Designing a minibinder against a TetR family regulator

A lone tryptophan sits among tyrosines, aliphatic side chains and charged residues on a helical surface of the target, a TetR family transcriptional regulator from Actinomyces.

Target sequence: MERDEIIESIVSEYDLEAGFIGQLRMRRFDRAGARRISDAIRRISPEGDVFDIRMARHLYAIPILAYWQRERLPSGEQCDLDEFVDRLFEVCVHALGAP

The starting minibinder, 85 residues long: DRERDRDRDRRSKIRRAMRIFEFMIKIARLIANSSDSDDDEDDVFIIELMAKDFIRYVKKDDLDKADIAYKKAVRVFVRMLNRNP

A model of the two together, with the target as the first chain:
């Protein structure tokens, strides 16, 4: 799968109604969206020495922006968000290398 | 037992925030290095200063001020992202 398609999939998650980030702004933890993001990242193949700033920018922003919304979620979903953020950091490091 | 659970949750939140700061700084530096903007260099400095403030307030057990430093860093980071689409 091309990196542009993965980036487009991730960018679509910022949509205010359908996207994972948009749903967080509406105080809902979108489990299906979390799965879409994880699936998209697992399809990334680490490229040799080439660092793709577009890929890193979009992927590393997700956990930062998601955690910014944590306090607005119901307490039960806060735990779900915490687990997602922790797992996403691991997947991002695997896909793009440690920052 | 409730005290231990609260302490574990607090430590986990601090650890996670520190990891987020590391990612923010790394990405911010990459953006500034590929950019000719003085504003990007200034924003990196601000994020790094907020990380130092965060650590200072955590050591003082002032988690409200630590949270303020974190949220300011994220706001500056988002500003950098918006400037460099």
């Amino acid at each position: 799968m091309e990196r542009d398609e993965i980036i487009e999939s991730i960018v679509s998650e910022y949509d205010l109604e359908a996207g994972f980030i948009g749903q967080l702004r509406m105080r809902r933890f979108d489990r299906a969206g979390a799965r879409r993001i994880s699936d998209a990242i697992r399809r990334i193949s680490p490229e040799g020495d080439v660092f793709d700033i577009r890929m890193a920018r979009h992927l590393y922003a997700i956990p930062i922006l998601a955690y910014w919304q944590r306090e607005r979620l119901p307490s039960g979903e806060q735990c779900d968000l915490d687990e997602f953020v922790d797992r996403l950091f691991e997947v991002c490091v695997h896909a793009l290398g440690a920052p | 037992d409730r005290e231990r659970d609260r302490d574990r949750d607090r430590r986990s939140k601090i650890r996670r925030a520190m990891r987020i700061f590391e990612f923010m700084i790394k990405i911010a530096r990459l953006i500034a290095n590929s950019s000719d903007s003085d504003d990007d260099e200034d924003d990196v400095f601000i994020i790094e200063l907020m990380a130092k403030d965060f650590i200072r307030y955590v050591k003082k057990d002032d988690l409200d001020k630590a949270d303020i430093a974190y949220k300011k860093a994220v706001r500056v980071f988002v500003r950098m992202l918006n400037r460099n689409p």

All structures and outcomes here are computed predictions, untested by experiment. Each trial mutates the parent, meaning the best binder so far. The first parent is the starting design, which cannot be placed reliably on the target.

Q: Does Met50→Arg leave the binder's predicted affinity intact?

A: Yes, it is about the same. The mutation puts a positive charge in the binder's second helix, but neither version has a dependable pose from which to read contacts. The parent stays.

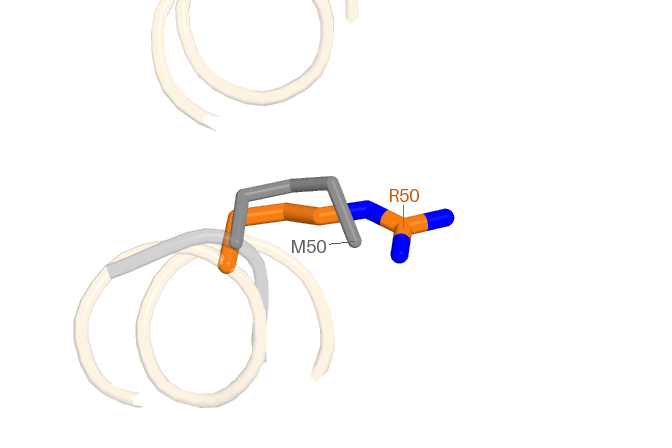
Met50→Arg has no target residue near enough to draw; close-ups show the old side chain in gray, the new one in orange and target residues in blue. The close-ups each come from a single predicted structure, whose polar contacts are dashed; a bond that most other predictions lack is treated as absent in the text.

Q: Is predicted binding worse or better with Val78→Phe?

A: Neither; it is essentially unchanged. An aromatic ring replaces a small branched side chain in the third helix, and the binder's placement remains uncertain. Valine is retained.

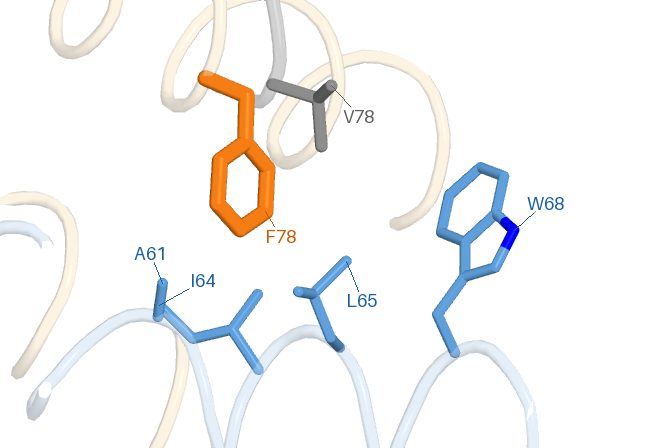
Val78→Phe is shown with target Ala61, Ile64, Leu65 and Trp68.

Q: Where does the Met24→Arg variant land relative to the parent?

A: Below it in the predictions. A charge may be unwelcome at this nonpolar position in the first helix, but without a reliable pose for either design, that is conjecture. Methionine stays.

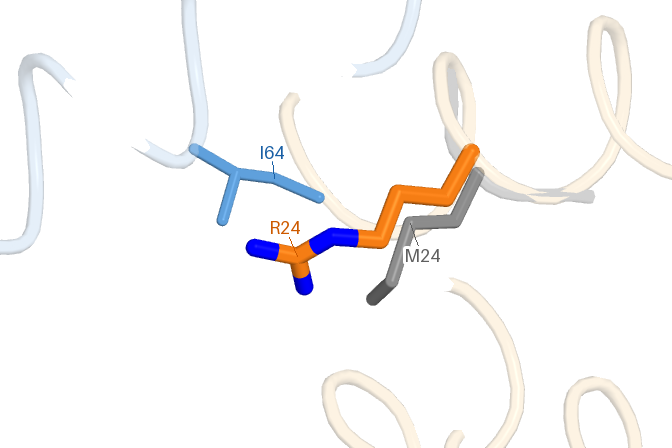
Met24→Arg appears beside target Ile64, with the old binder laid onto the new pose.

Q: Does Ile27→Leu/Ser34→Arg/Phe77→Leu make this a weaker binder in the predictions?

A: No, a stronger one is predicted, and it now has a defined pose. In the first helix, Leu27 rests against target Arg57, Tyr60 and Ala61, while Arg34 meets target Ile53. In the third, Leu77 contacts target Ile64. The leucines may fit this largely nonpolar surface better than their predecessors, though no single mutation can be credited. This variant becomes the parent.

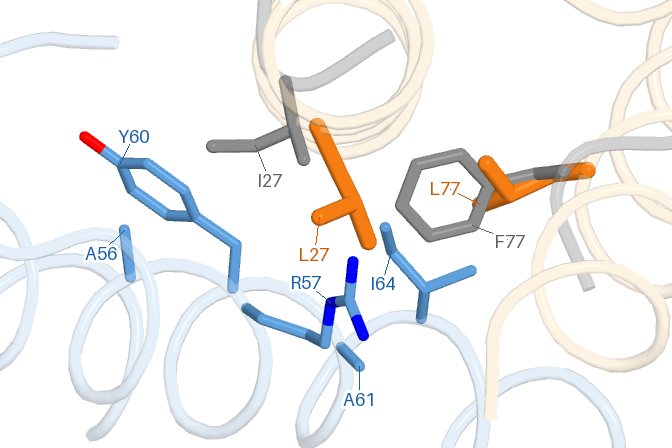
Ile27→Leu and Phe77→Leu are shown with target Ala56, Arg57, Tyr60, Ala61 and Ile64.

Q: Does Arg19→Gln/Leu27→Tyr/Arg75→Tyr leave affinity intact?

A: No, predicted affinity drops, and the pose becomes uncertain. In the parent, Arg19 lies against target Phe89, Arg75 against target Trp68, and Leu27 against the target patch around Ala61. Tyrosine may be too bulky for that patch, but either lost arginine could also matter. None of these mutations is kept.

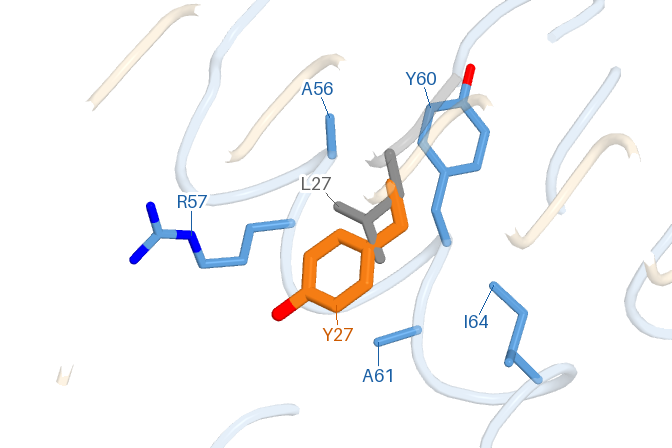
Leu27→Tyr is laid onto the parent's pose near target Arg57, Tyr60, Ala61 and Ile64.

Q: Is modelled binding worse or better with Arg16→Ile/Arg19→Phe/Phe23→Tyr?

A: Worse, with no trustworthy placement. These first-helix mutations remove Arg16's salt bridge to target Asp86 and replace the arginine beside target Phe89. They also add a hydroxyl to Phe23, which sits among nonpolar target residues such as Pro63, Ile64 and Phe89. Losing a charge pair or burying a polar group could each be costly. The parent stands.

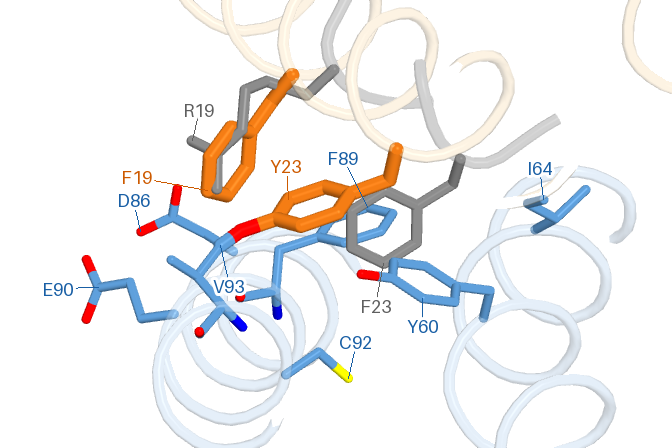
Phe23→Tyr and Arg19→Phe appear with target residues including Tyr60, Ile64, Phe89 and Glu90.

Q: Where does Ile20→Leu land relative to the parent?

A: Far above it in predicted binding. This first-helix position keeps its contacts with target Ile64, Tyr67 and Phe89 and adds Pro63. Elsewhere, binder Leu81 gains target Leu65, and binder Leu30 trades target Phe51 for Ala56. Leucine branches farther from the backbone than isoleucine, which may let the same nonpolar volume settle more snugly. The mutation is carried forward.

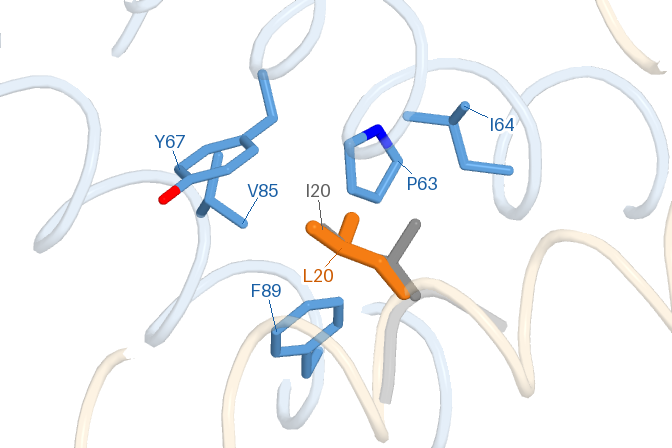
Ile20→Leu is shown among target Pro63, Ile64, Tyr67, Val85 and Phe89.

Q: Does Ile14→Ala/Tyr70→Phe/Lys71→Asn make the binder weaker?

A: Yes, it is predicted to be weaker. Binder position 14 has no consistent target contact either way, and Phe70 meets target Tyr67 more fully than tyrosine does. Asn71, however, only grazes target Trp68, whereas lysine pairs with target Glu71. That lost salt bridge is a plausible cause, although contacts with target Tyr60 and Leu65 also slip elsewhere. The variant is dropped.

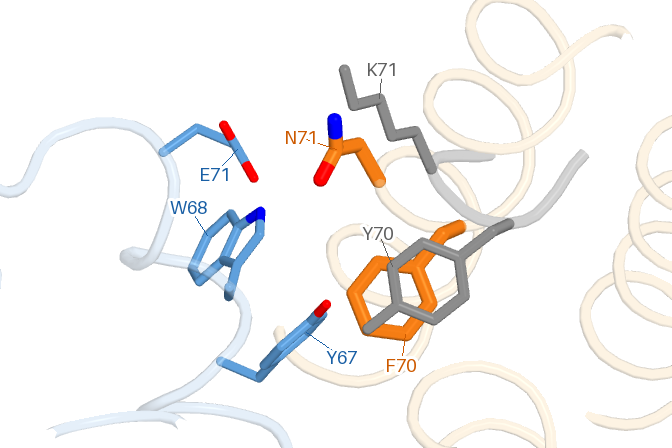
Lys71→Asn and Tyr70→Phe are shown with target Tyr67, Trp68 and Glu71.

Q: Does Leu81→Pro leave affinity intact?

A: No, predicted affinity falls sharply, and the pose is no longer dependable. Leu81, late in the binder's third helix, covers target Leu65. Proline has less reach and lacks the backbone hydrogen a helix uses for bonding, so it may disturb both contact and helix. Leucine stays.

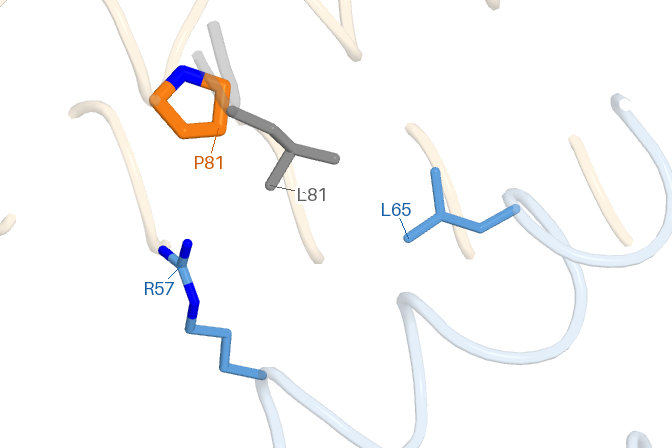
Leu81→Pro is laid onto the parent's pose beside target Arg57 and Leu65.

Q: Is computed binding worse or better with Phe23→Ala?

A: Much worse. The parent's ring nestles among target Tyr60, Pro63, Ile64, Phe89, Cys92 and Val93, while the alanine variant has no settled placement. A methyl group presumably leaves this hydrophobic pocket mostly empty. Phenylalanine is retained.

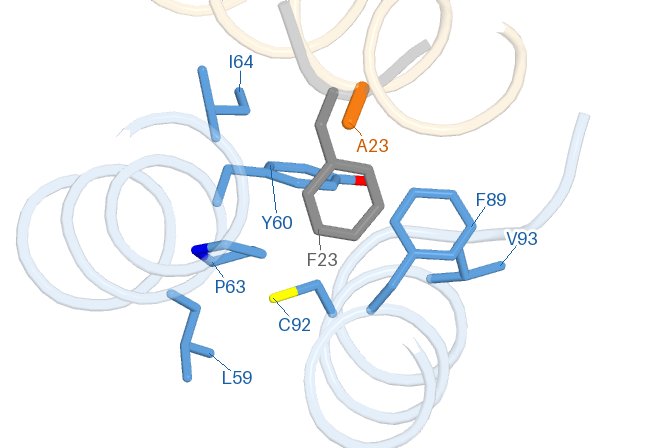
Phe23→Ala appears with target residues including Tyr60, Pro63, Ile64, Phe89 and Val93.

Q: Where does Tyr70→Lys land relative to the parent?

A: Far below it in the predictions. Binder Tyr70 only brushes target Tyr67, whereas lysine lies against it and forms a hydrogen bond. Meanwhile, binder Arg16 loses target Val85 and Phe89, and binder Lys13 moves away from the like charge of target Arg70. The first helix may have shifted, but these mixed changes do not readily explain so large a drop. The parent stays.

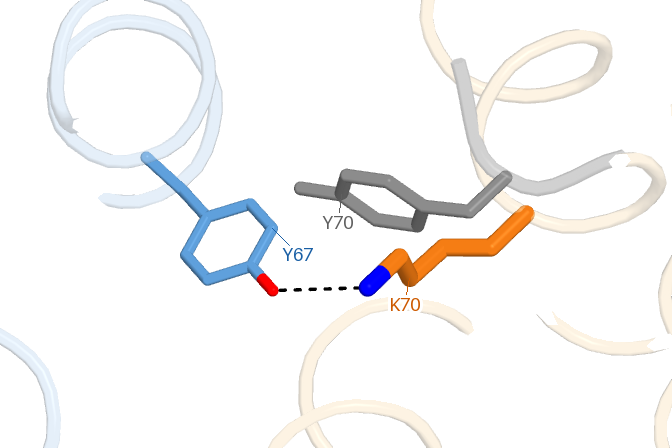
Tyr70→Lys is shown beside target Tyr67.

Q: Does Leu27→Met make this a weaker binder?

A: Yes, far weaker as modelled, and its placement becomes uncertain. Methionine is also nonpolar, but its flexible, unbranched chain may not reproduce leucine's fit against target Arg57, Tyr60 and Ala61. Shape seems to matter here, and leucine is kept.

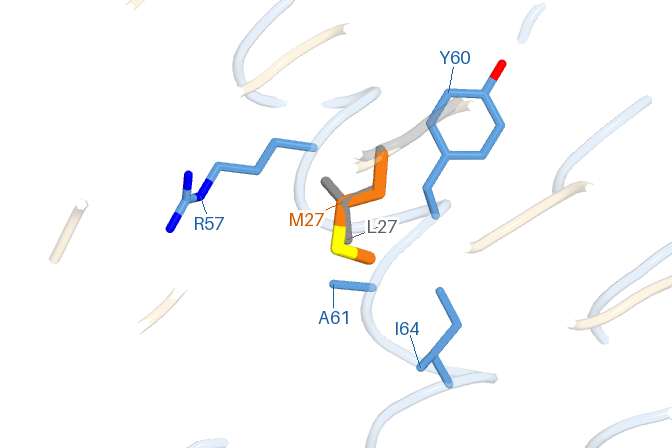
Leu27→Met is laid onto the parent's pose with target Arg57, Tyr60, Ala61 and Ile64.

Q: Does Glu22→Gly/Asp67→Lys/Lys71→Asn leave affinity intact?

A: No, computed affinity drops. Lys67 removes a like-charge pairing with target Glu71 but hardly reaches that residue, and Asn71 again forfeits the salt bridge to it. Gly22 skims target Pro99 and may loosen the first helix, where Arg16 and Leu20 both lose target Phe89. The causes cannot be separated, and the parent stands.

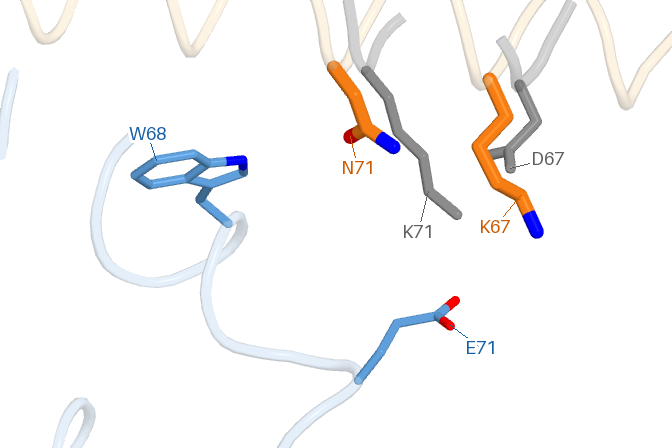
Lys71→Asn and Asp67→Lys are shown with target Trp68 and Glu71.

Q: Is predicted binding worse or better with Arg34→Tyr?

A: Worse. Both side chains lean on target Ile53 from late in the first helix, and the variant adds contacts from binder Leu30 to target Phe51 and from binder Leu81 to target Arg57. The contacts do not account for the decline. Arginine stays.

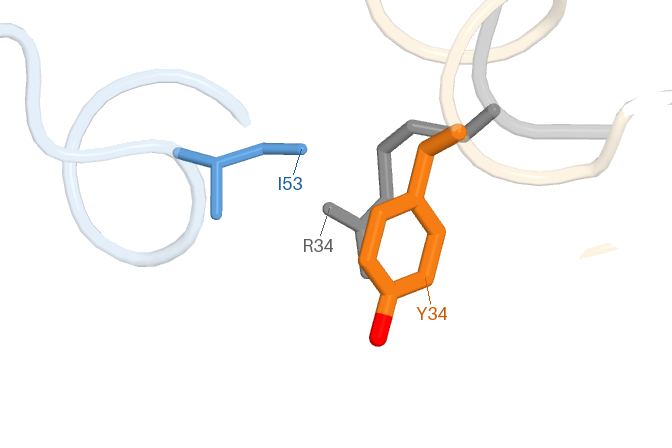
Arg34→Tyr is shown beside target Ile53.

Q: Where does Phe23→Ala/Ile31→Leu/Tyr70→Phe land relative to the parent?

A: Far below it in predicted binding. Of the target residues around the old ring, Ala23 retains only Tyr60, and binder Arg16 and Leu20 lose target Phe89. Leu31 makes no lasting contact, while Phe70 rests on target Tyr67. Since Phe23→Ala is very damaging alone, it probably explains much of the loss. The variant is dropped.

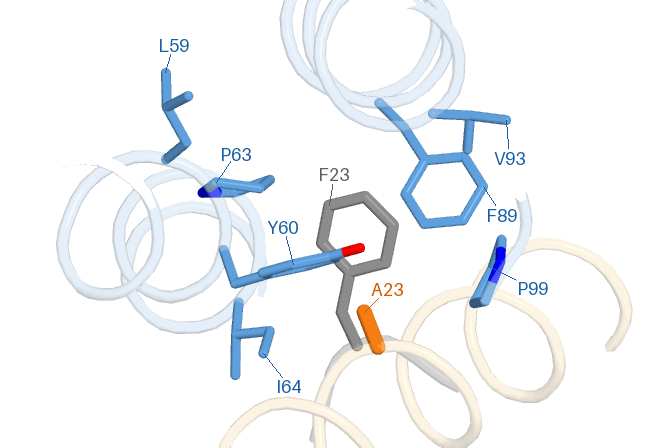
Phe23→Ala appears with target residues including Leu59, Tyr60, Pro63, Ile64 and Phe89.

Q: Does Ile31→Leu alone make the binder weaker?

A: No, it is predicted to be stronger. Isoleucine at this first-helix position has no stable target contact, and leucine only just reaches target Arg57. So light a touch hardly explains the gain, though leucine's greater preference for helices may contribute. Any benefit was apparently masked in the previous trial. This variant becomes the parent.

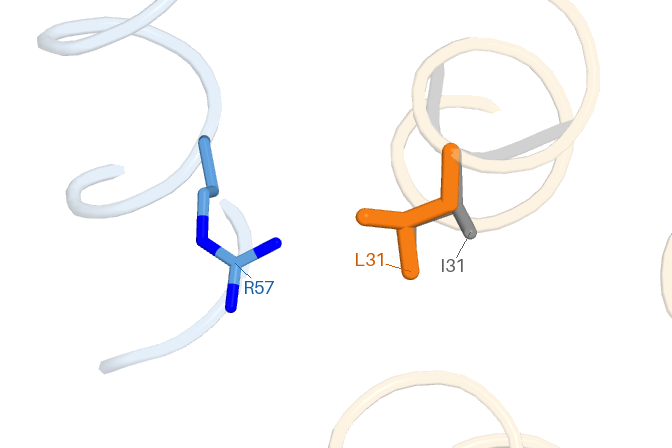
Ile31→Leu is shown beside target Arg57.

Q: Does Arg34→Tyr leave this new parent's affinity intact?

A: No, predicted affinity drops steeply. Tyrosine sits against target Ile53, which arginine now only grazes, and other binder residues gain target Phe51, Ile64 and Pro99. Again, added contacts accompany a poorer result and leave it unexplained. Arginine is retained.

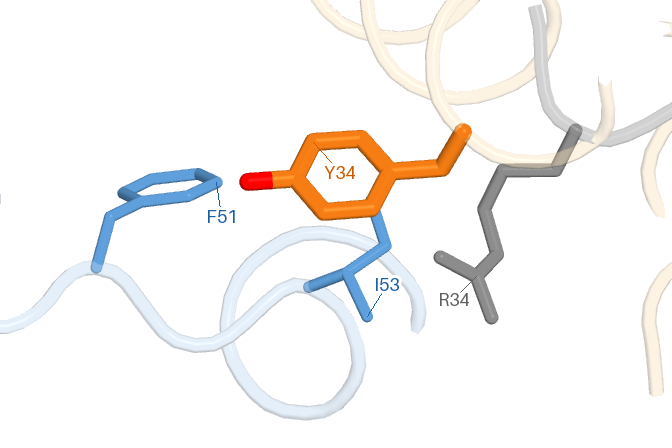
Arg34→Tyr is shown with target Phe51 and Ile53.

Q: Is modelled binding worse or better with Lys26→Phe?

A: Neither; it is about the same. The ring, on the first helix, keeps lysine's contact with target Tyr60 and adds target Phe51, Ala98 and Pro99. Binder Leu81 gains a backbone hydrogen bond to target Arg57, but binder Leu27 loses that residue and binder Arg19 loses its salt bridge to target Glu90. The gains and losses may cancel, and the parent stays.

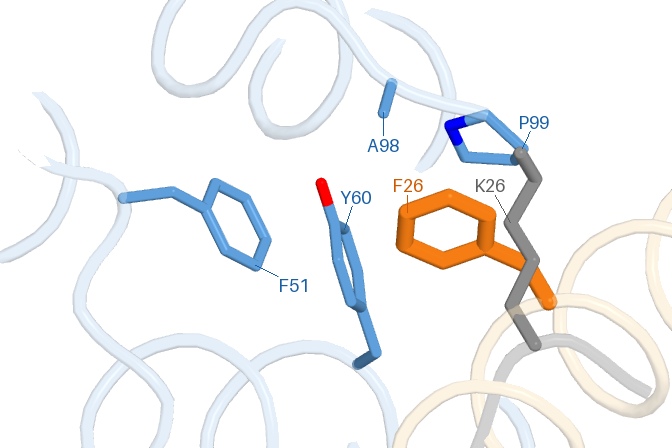
Lys26→Phe is shown with target Phe51, Tyr60, Ala98 and Pro99.

The best design overall carries Ile20→Leu/Ile27→Leu/Ile31→Leu/Ser34→Arg/Phe77→Leu. It is predicted to bind far better than the starting design, through a confidently modelled interface.

Final sequence: DRERDRDRDRRSKIRRAMRLFEFMIKLARLLANRSDSDDDEDDVFIIELMAKDFIRYVKKDDLDKADIAYKKAVRVLVRMLNRNP

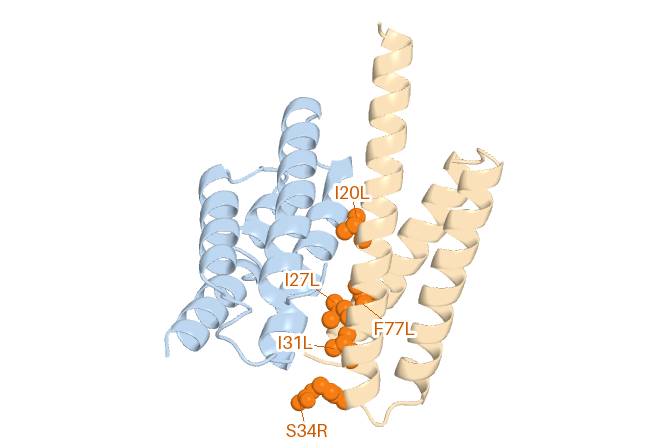
The final complex shows the target in pale blue and the binder in pale orange, with side chains that differ from the start as orange spheres.

Against this target, the predictions favor two helices presenting a closely fitted nonpolar face. On the binder's first helix, Phe23 fills the pocket between target Tyr60 and Phe89, flanked by Leu20 and Leu27. Leucine is favored over isoleucine at positions 20 and 31. On the third helix, Leu77 and Leu81 cover target Ile64 and Leu65, while Val74 and Val78 meet target Trp68.

Around that core, the favored design pairs positive side chains with the target's acids: Arg16 with Asp82 and Asp86, Arg19 with Glu90, and Lys71 with Glu71. Their individual worth is uncertain, since they are mutated only in combinations. In the binder, the predictions disfavor alanine at 23, arginine at 24, methionine at 27, tyrosine at 34, lysine at 70 and proline at 81, and they appear to reward a matching shape more than extra contacts.